Mutating a nanobody against a DUF2250 domain-containing protein

The starting design was a 118-residue nanobody, modelled with its CDR2 loop against a helix of the target, a DUF2250 domain-containing protein from Thermococci. Every structure and binding outcome described here was computed, not measured.

Target sequence: MAKSPKLMALLKLIDDLGENAYWPQIVNKANNYGLKFIELRPLLEYALKKGYVREEGEIYVINVKIKR

Starting nanobody: QVQLVESGGGLVQAGGSLRLSCAASGSTLSSYQIGWYRQAPGKQRDFLAVISSSGITGYADSVKGRFTISRDNAKNTAYLQMNSLKVEDTAVYYCAAHKGPSLTESYWGQGTQVTVSS

Co-folded model of the target and the binder:
């Protein structure tokens, strides 16, 4: 099953932020990727649970390839 | 365990400014991410602003450019500077401290009322 458009948007946002992928920066940029604030935590928790993203200190890091 | 107390709320005319404070006790705020939220009667609690332990800030679109979150770890206090206030900003304002894996530990203040008159 392909990843949802919203999940893909979040993964792309995190990848674009790179070493700046702090939660506040994800919040700041979310609208530019078509993501509402209320959607962010559930999507991020799902991505963490599935291993698409991991936590390193205060930042989030992509574990999968992101098609640009 | 951290206890949070908001202050600085009150009555202000539209176009005015207020500065809210969030004073912490029981533990230092330095390792917490701090958020400001508000809730108007009959509405869900809205996110406004967040500041990481290292000082990175984020804002809801509705308040960008008008509100500024800051922290002073030496005073164990966080702030919300609110400028260009509108009647629609009338609400109870809450601060929260977040910590732990995925920021799941949360501690909330009791709230402070902000009323903006036209």
């Amino acid at each position: 099953m392909a990843k949802s458009p919203k999940l893909m948007a979040l993964l792309k946002l995190i990848d674009d932020l790179g070493e700046n992928a702090y939660w506040p920066q994800i919040v700041n940029k979310a609208n530019n990727y078509g993501l509402k604030f209320i959607e962010l935590r559930p999507l991020l928790e799902y991505a963490l649970k599935k291993g698409y993203v991991r936590e390193e200190g205060e930042i989030y890091v992509i574990n999968v390839k992101i098609k640009r | 365990q951290v206890q949070l107390v908001e202050s600085g709320g009150g009555l202000v005319q539209a176009g005015g400014s207020l500065r809210l404070s969030c004073a912490a006790s029981g533990s230092t705020l330095s390792s917490y991410q701090i958020g400001w939220y508000r809730q108007a009667p009959g509405k869900q609690r809205d996110f406004l602003a967040v500041i990481s332990s290292s000082g990175i800030t984020g804002y809801a679109d509705s308040v960008k450019g008008r509100f500024t979150i800051s922290r002073d770890n030496a005073k164990n206090t966080a702030y919300l500077q609110m400028n260009s206030l509108k009647v629609e900003d009338t609400a109870v304002y809450y601060c929260a401290a977040h910590k732990g894996p995925s920021l799941t530990e949360s501690y909330w203040g009791q709230g402070t009322q902000v009323t903006v008159s036209s």

Residues are numbered sequentially along each chain, not by an antibody scheme. In CDR2, Val50 packed against the target's Trp23 and Pro24, Ser52 against its Pro24, and Ile56 across its Tyr22, Pro24 and Gln25. Ser53 and Ser54 hydrogen-bonded to target Glu58, while Thr57 and Tyr59 made backbone hydrogen bonds with target Asn28. Gln33 of CDR1 rested on target Trp23, and framework Phe47 on target Val27 and Phe37. Each step mutated the best design so far, called the baseline.

Step 1. With Tyr59 to Thr and Ser102 to Met, the binder was predicted to underperform the baseline. In CDR3, Ser102 had only grazed the target, whereas methionine packed on target Glu45 and Leu48 and made a backbone hydrogen bond with Arg41. However, Thr59 lacked tyrosine's bond to target Asn28, and Ser54 let go of target Glu58. The CDR2 losses may have outweighed the new packing, though neither mutation can be blamed individually.

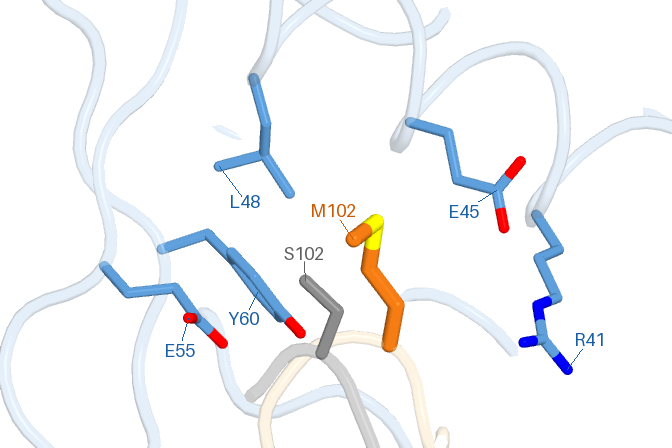
Ser102 to Met, with the old side chain gray, the new one orange, and target Arg41, Glu45, Leu48, Glu55 and Tyr60 blue. Only one of the repeated predictions is pictured each time, with dashes for its possible hydrogen bonds; the text follows the consensus of the predictions, so the two can differ.

Step 2. Gly58 to Ala, in CDR2, sharply impaired predicted binding. Glycine had scarcely touched target Pro24 and Asn28. Alanine packed on Pro24 and Val27, but the bonds from Ser54 to target Glu58 and from Tyr59 to target Asn28 disappeared. Even a methyl group may have been enough to displace the loop.

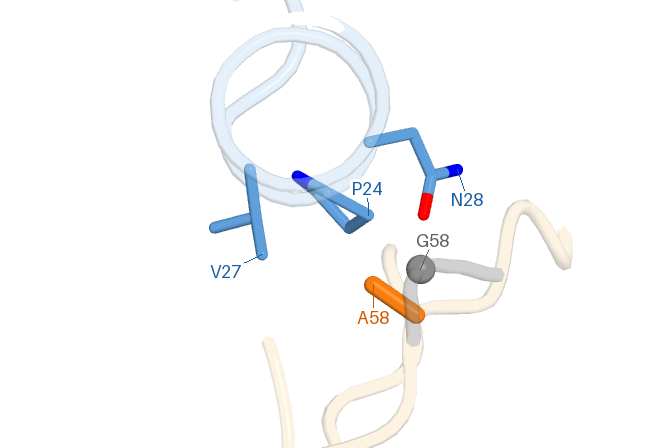
Gly58 to Ala, with target Pro24, Val27 and Asn28.

Step 3. Ile56 to Met together with Ser102 to Asp rendered the modelled binder far less sticky toward the target. Ile56 had covered target Tyr22, Pro24 and Gln25, and Ser102 had lain near the acidic target residues Glu45 and Glu55. The variant could not be placed reliably, so there were no new contacts to interpret.

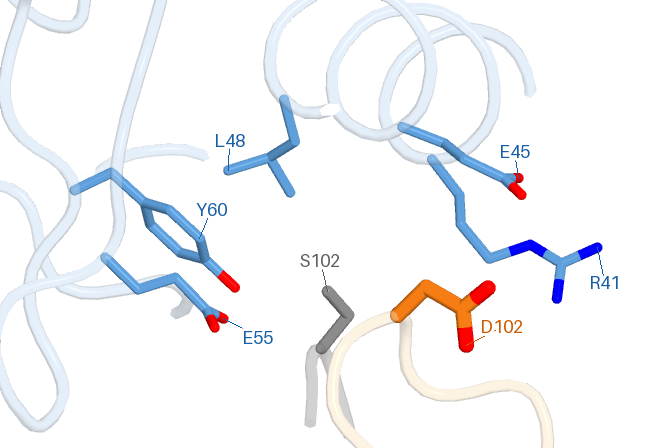
Ser102 to Asp, with target Arg41, Glu45, Leu48, Glu55 and Tyr60.

Step 4. Carrying Ser106 to Asp, the binder formed a stronger predicted interaction than the baseline. This CDR3 serine had made no consistent contact, but aspartate formed a salt bridge with target Arg41, and the binder's Pro101 came to pack on target Glu55. Pairing opposite charges probably helped anchor the loop. This design became the baseline.

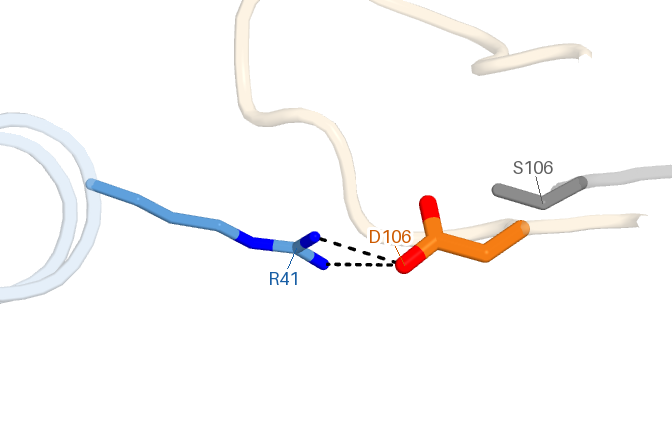
Ser106 to Asp, with target Arg41.

Step 5. With Ile56 to Leu and Ser102 to Arg, the binder fell far below the baseline in predicted binding. Leucine kept only target Tyr22 of isoleucine's partners. Ser102, in the new baseline, made backbone hydrogen bonds with target Glu55 and Tyr60, while arginine merely brushed Leu48. The binder also lost contacts from Gln33 to target Trp23, Ser54 to target Glu58, and Asp61 to target Asn31, suggesting a widespread loosening.

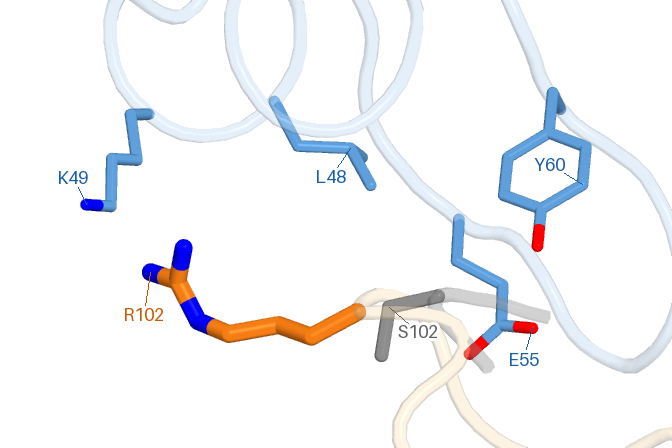
Ser102 to Arg, with target Leu48, Lys49, Glu55 and Tyr60.

Step 6. Thr57 to Ile greatly weakened computed binding. The backbone hydrogen bond between this CDR2 position and target Asn28 survived, although the binder's Asp61 lost its bond to target Asn31. Isoleucine is branched like threonine but larger and without a hydroxyl. Either difference might have mattered, but the contacts did not explain so large a drop.

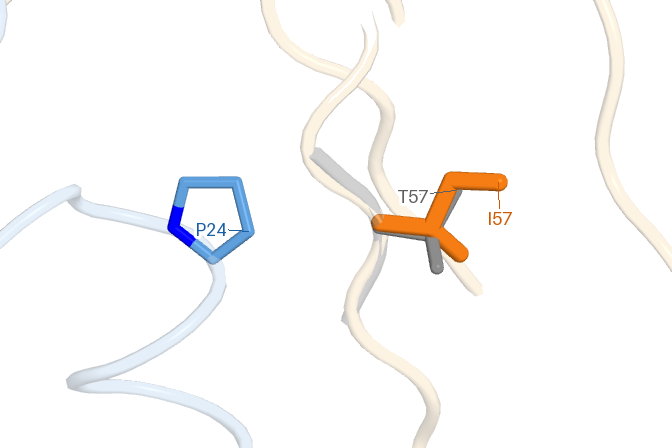
Thr57 to Ile, with target Pro24.

Step 7. Ile56 to Ser left the binder far less sticky in the prediction. Where isoleucine had spanned target Tyr22, Pro24 and Gln25, the small polar serine found no lasting contact. Val50 also came off target Trp23, and Ser54 and Thr57 lost their bonds to target Glu58 and Asn28. Isoleucine's hydrophobic packing apparently held its neighbors in place.

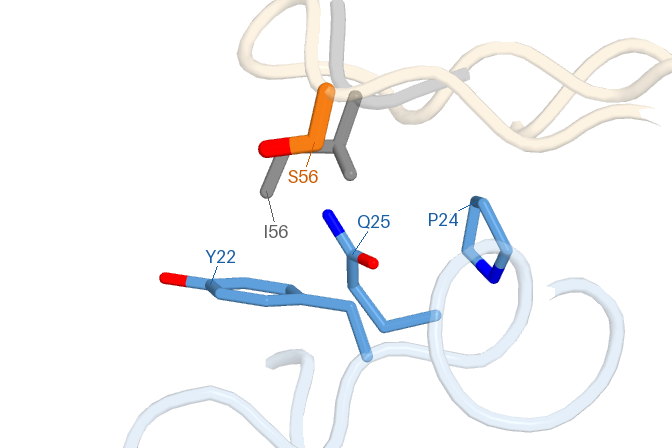
Ile56 to Ser, with target Tyr22, Pro24 and Gln25.

Step 8. Carrying Ser102 to Asp alone, the binder had a much weaker modelled interaction than the baseline. Aspartate kept serine's backbone hydrogen bond with target Glu55 but lost the one with Tyr60. A negative charge near the target's glutamates was plausibly unwelcome. The same substitution had helped at position 106, where it could pair with an arginine.

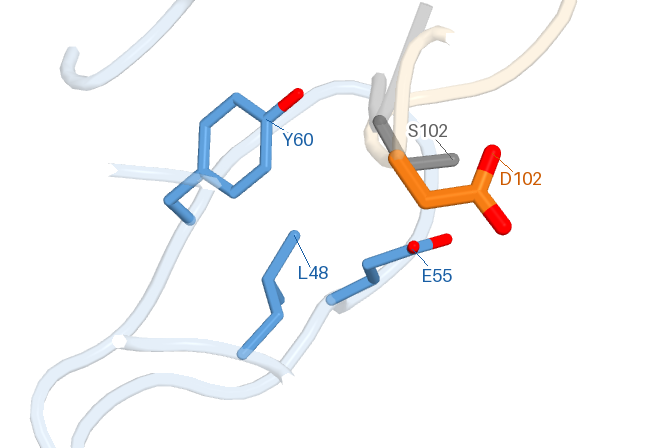
Ser102 to Asp, with target Leu48, Glu55 and Tyr60.

Step 9. With Val50 to Leu and Ser53 to Ala, the binder was predicted to underperform the baseline badly. The longer leucine kept target Pro24 but traded Trp23 for Val27, and alanine, lacking a hydroxyl, gave up the hydrogen bond to target Glu58. The binder's Lys64 gained a bond to target Asn28, but Thr57 lost its own, Ile56 left target Pro24, and Pro101 left target Tyr60. CDR2 seemed to have shifted, through either mutation or both.

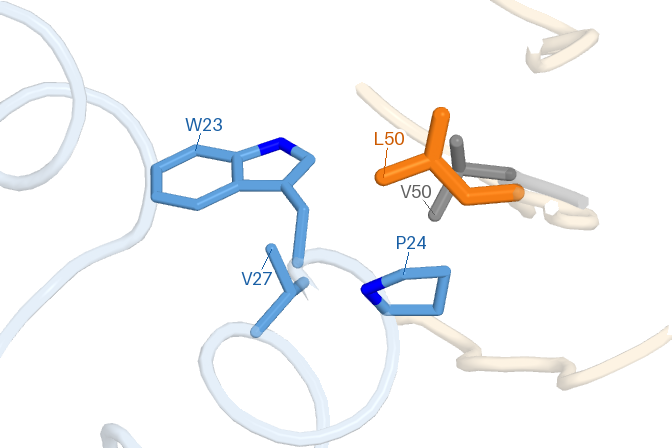
Val50 to Leu, with target Trp23, Pro24 and Val27.

Step 10. Ser52 to Lys severely impaired predicted binding. Serine had sat against target Pro24, and the lysine variant yielded no trustworthy pose. Although target Glu58 offered an opposite charge nearby, the long side chain probably did not fit.

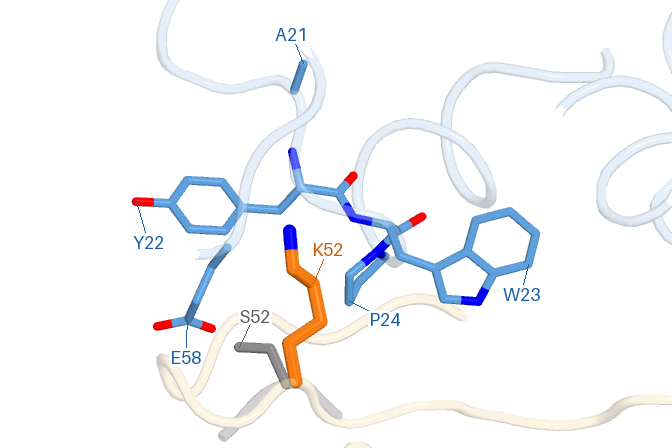
Ser52 to Lys, laid onto the earlier design's pose, with target Ala21, Tyr22, Trp23, Pro24 and Glu58.

Step 11. Gly58 to Gln made the modelled binder much less sticky. Glycine had lain lightly against target Pro24 and Asn28, and with glutamine the complex could not be modelled with confidence. Taken with the alanine result, this suggested that the target helix left no room for a side chain here.

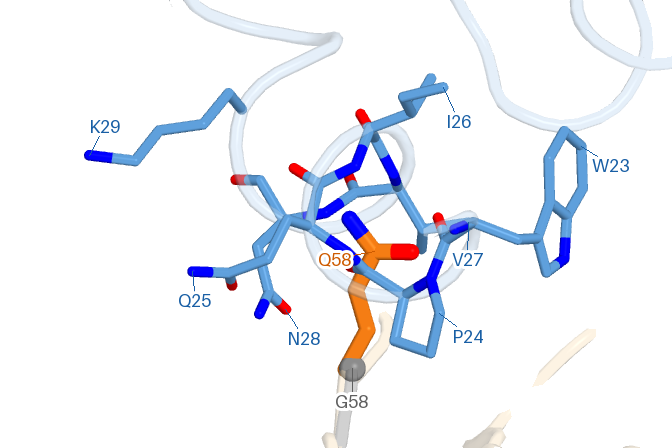
Gly58 to Gln, laid onto the earlier design's pose, with target Trp23 through Lys29.

Step 12. Carrying Leu103 to Trp, the binder formed a predicted interaction that roughly matched the baseline's. Tryptophan packed on target Trp23 and Arg41 as leucine had, though without the backbone hydrogen bond to Arg41. This CDR3 position seemed to accept extra bulk without profiting from it, and leucine stayed.

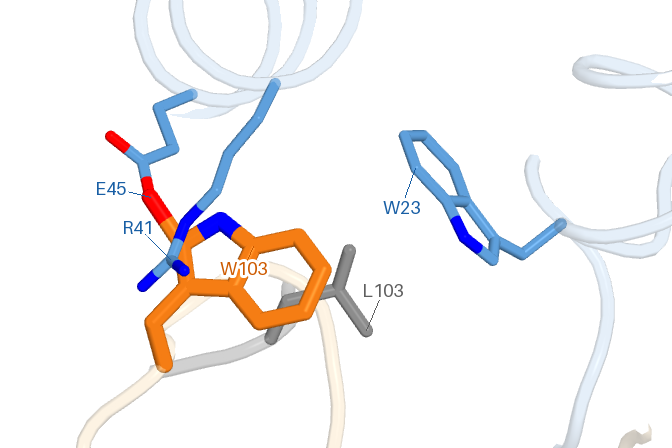
Leu103 to Trp, with target Trp23, Arg41 and Glu45.

Step 13. With Ser102 to Glu, computed binding fell far short of the baseline. Glutamate lost serine's backbone hydrogen bonds with target Glu55 and Tyr60 and only skimmed Glu45. The binder's Pro101 also lost its backbone bond with target Tyr60, and framework Tyr37 came off target Phe37. As with aspartate, an acidic side chain appeared ill suited to these acidic surroundings.

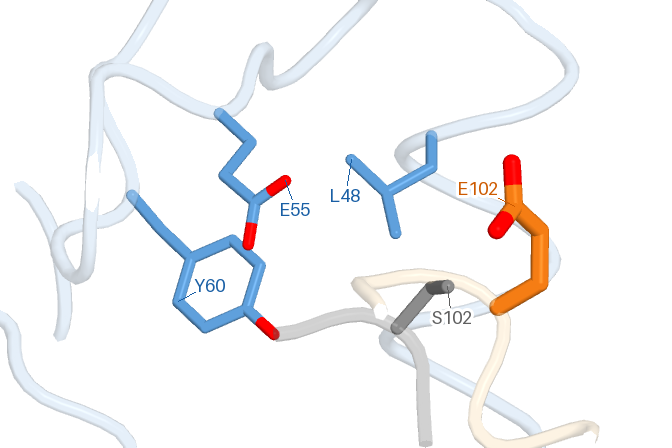
Ser102 to Glu, with target Leu48, Glu55 and Tyr60.

Step 14. Pro101 to Ala combined with Leu103 to Phe did not appreciably move predicted binding. Alanine gave up proline's packing on target Glu55 and Glu58, but kept the packing and backbone bond with Tyr60 and added a backbone bond with Glu55. Phenylalanine reproduced leucine's contacts with target Trp23 and Arg41. The exchanges apparently balanced, and neither was kept.

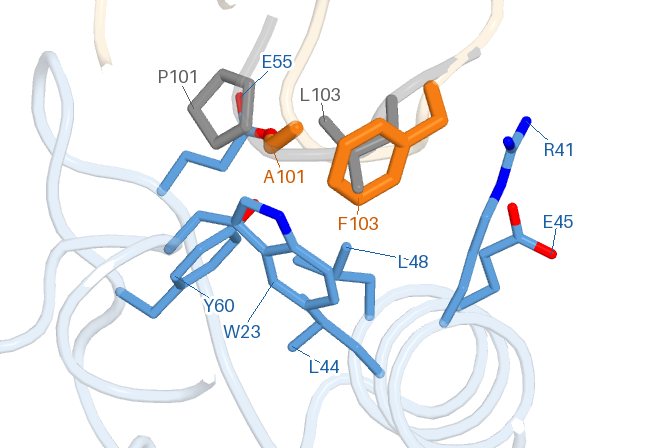
Pro101 to Ala and Leu103 to Phe, with target Trp23, Arg41, Leu44, Glu45, Leu48, Glu55 and Tyr60.

Step 15. Ser53 to Gly together with His98 to Phe rendered the binder stickier in the prediction. Glycine held target Glu58 through a backbone hydrogen bond in place of serine's. In CDR3, His98 had no stable contact, whereas phenylalanine packed on target Trp23. Pro101 moved from target Glu55 onto Leu44 and lost its backbone bond with Tyr60, and Ser102 lost its bond with target Glu55. Aromatic packing was a plausible source of the gain, but neither mutation was tested alone. Both entered the baseline.

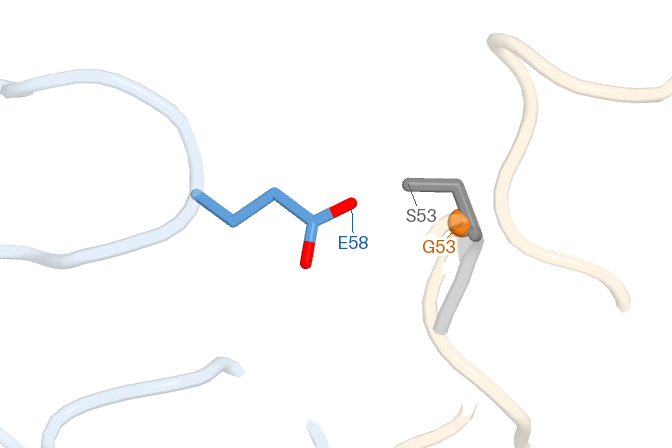
Ser53 to Gly, with target Glu58.

Step 16. Carrying Gly53 to Asn, the binder interacted about as strongly as the baseline in the model. Asparagine packed on target Glu58 instead of making glycine's backbone hydrogen bond, and Pro101 slipped off target Tyr60. That particular bond to Glu58 thus seemed dispensable. Glycine was retained.

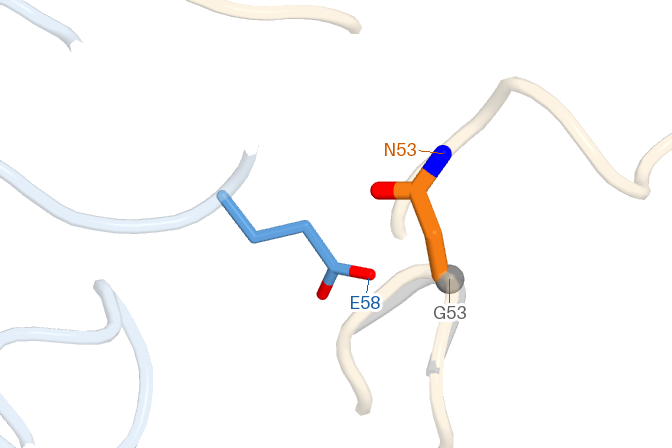
Gly53 to Asn, with target Glu58.

Step 17. With Leu103 to Pro, the binder was predicted to outperform the baseline. Leucine by now only grazed target Arg41 and Glu45, and proline did the same. The differences lay nearby: Gly100 gained a backbone hydrogen bond with target Arg41, and Pro101 exchanged target Tyr60 for Leu48. Proline restricts the backbone, so it may have favored a better-fitting CDR3 shape that the aromatic side chains had not. It joined the baseline.

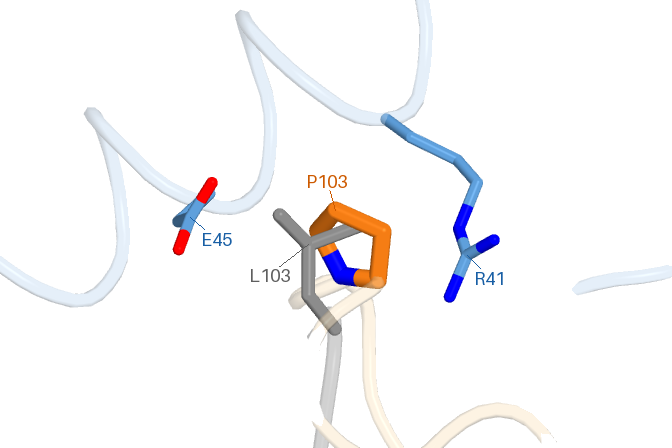
Leu103 to Pro, with target Arg41 and Glu45.

Step 18. Ile56 to Leu, on its own, greatly impaired predicted binding. As in step 5, leucine touched target Tyr22 but lost Pro24 and Gln25. The two residues are isomers of similar hydrophobicity, so the fit probably depended on isoleucine's branching close to the backbone.

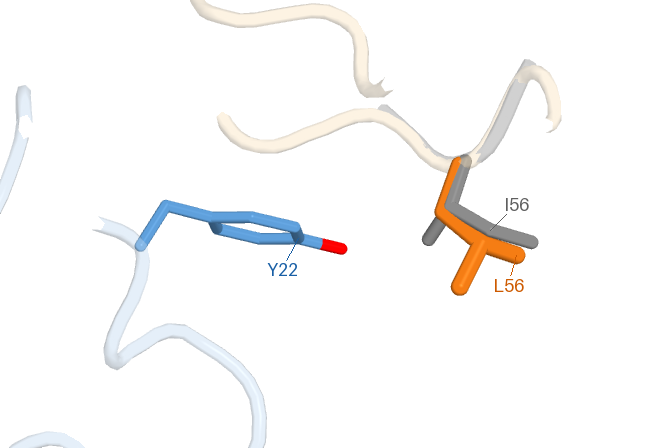
Ile56 to Leu, with the old binder laid onto the new pose and target Tyr22 drawn.

The best design came from step 17 and carried Ser53 to Gly, His98 to Phe, Leu103 to Pro and Ser106 to Asp. It was predicted to bind far better than the starting design, with a confidently modelled interface.

Final nanobody: QVQLVESGGGLVQAGGSLRLSCAASGSTLSSYQIGWYRQAPGKQRDFLAVISGSGITGYADSVKGRFTISRDNAKNTAYLQMNSLKVEDTAVYYCAAFKGPSPTEDYWGQGTQVTVSS

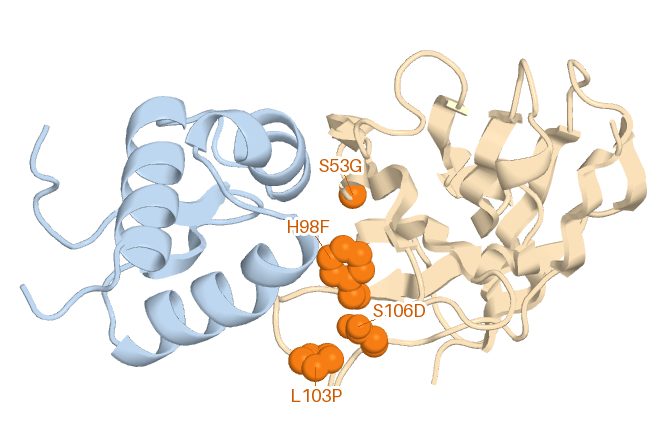
The final complex, with the target pale blue, the binder pale orange, and side chains that differ from the start as orange spheres.

Against this target, the predictions favored a close-fitting CDR2 on the helix bearing Trp23 and Pro24. That meant isoleucine at binder position 56, glycine at 58, a small serine at 52 and threonine at 57. Ser52, Gly53 and Ser54 hydrogen-bonded to target Glu58, with asparagine tolerated at 53, while Thr57 and Tyr59 made backbone bonds with target Asn28. Around these, Gln33, Val50 and the aromatic Phe98 covered target Trp23, and framework Tyr37 and Phe47 covered target Phe37.

In CDR3, the predictions favored aspartate at 106 to pair with target Arg41, and proline at 103. In that setting, Gly100 and Pro101 made backbone bonds with Arg41, and Pro101 packed along target Leu44, Glu45 and Leu48. Extra bulk at 103 brought no predicted benefit. The changes to avoid were acidic residues at 102, where no variant improved on serine, a side chain at 58, lysine at 52, isoleucine at 57, and replacement of Ile56, even by leucine.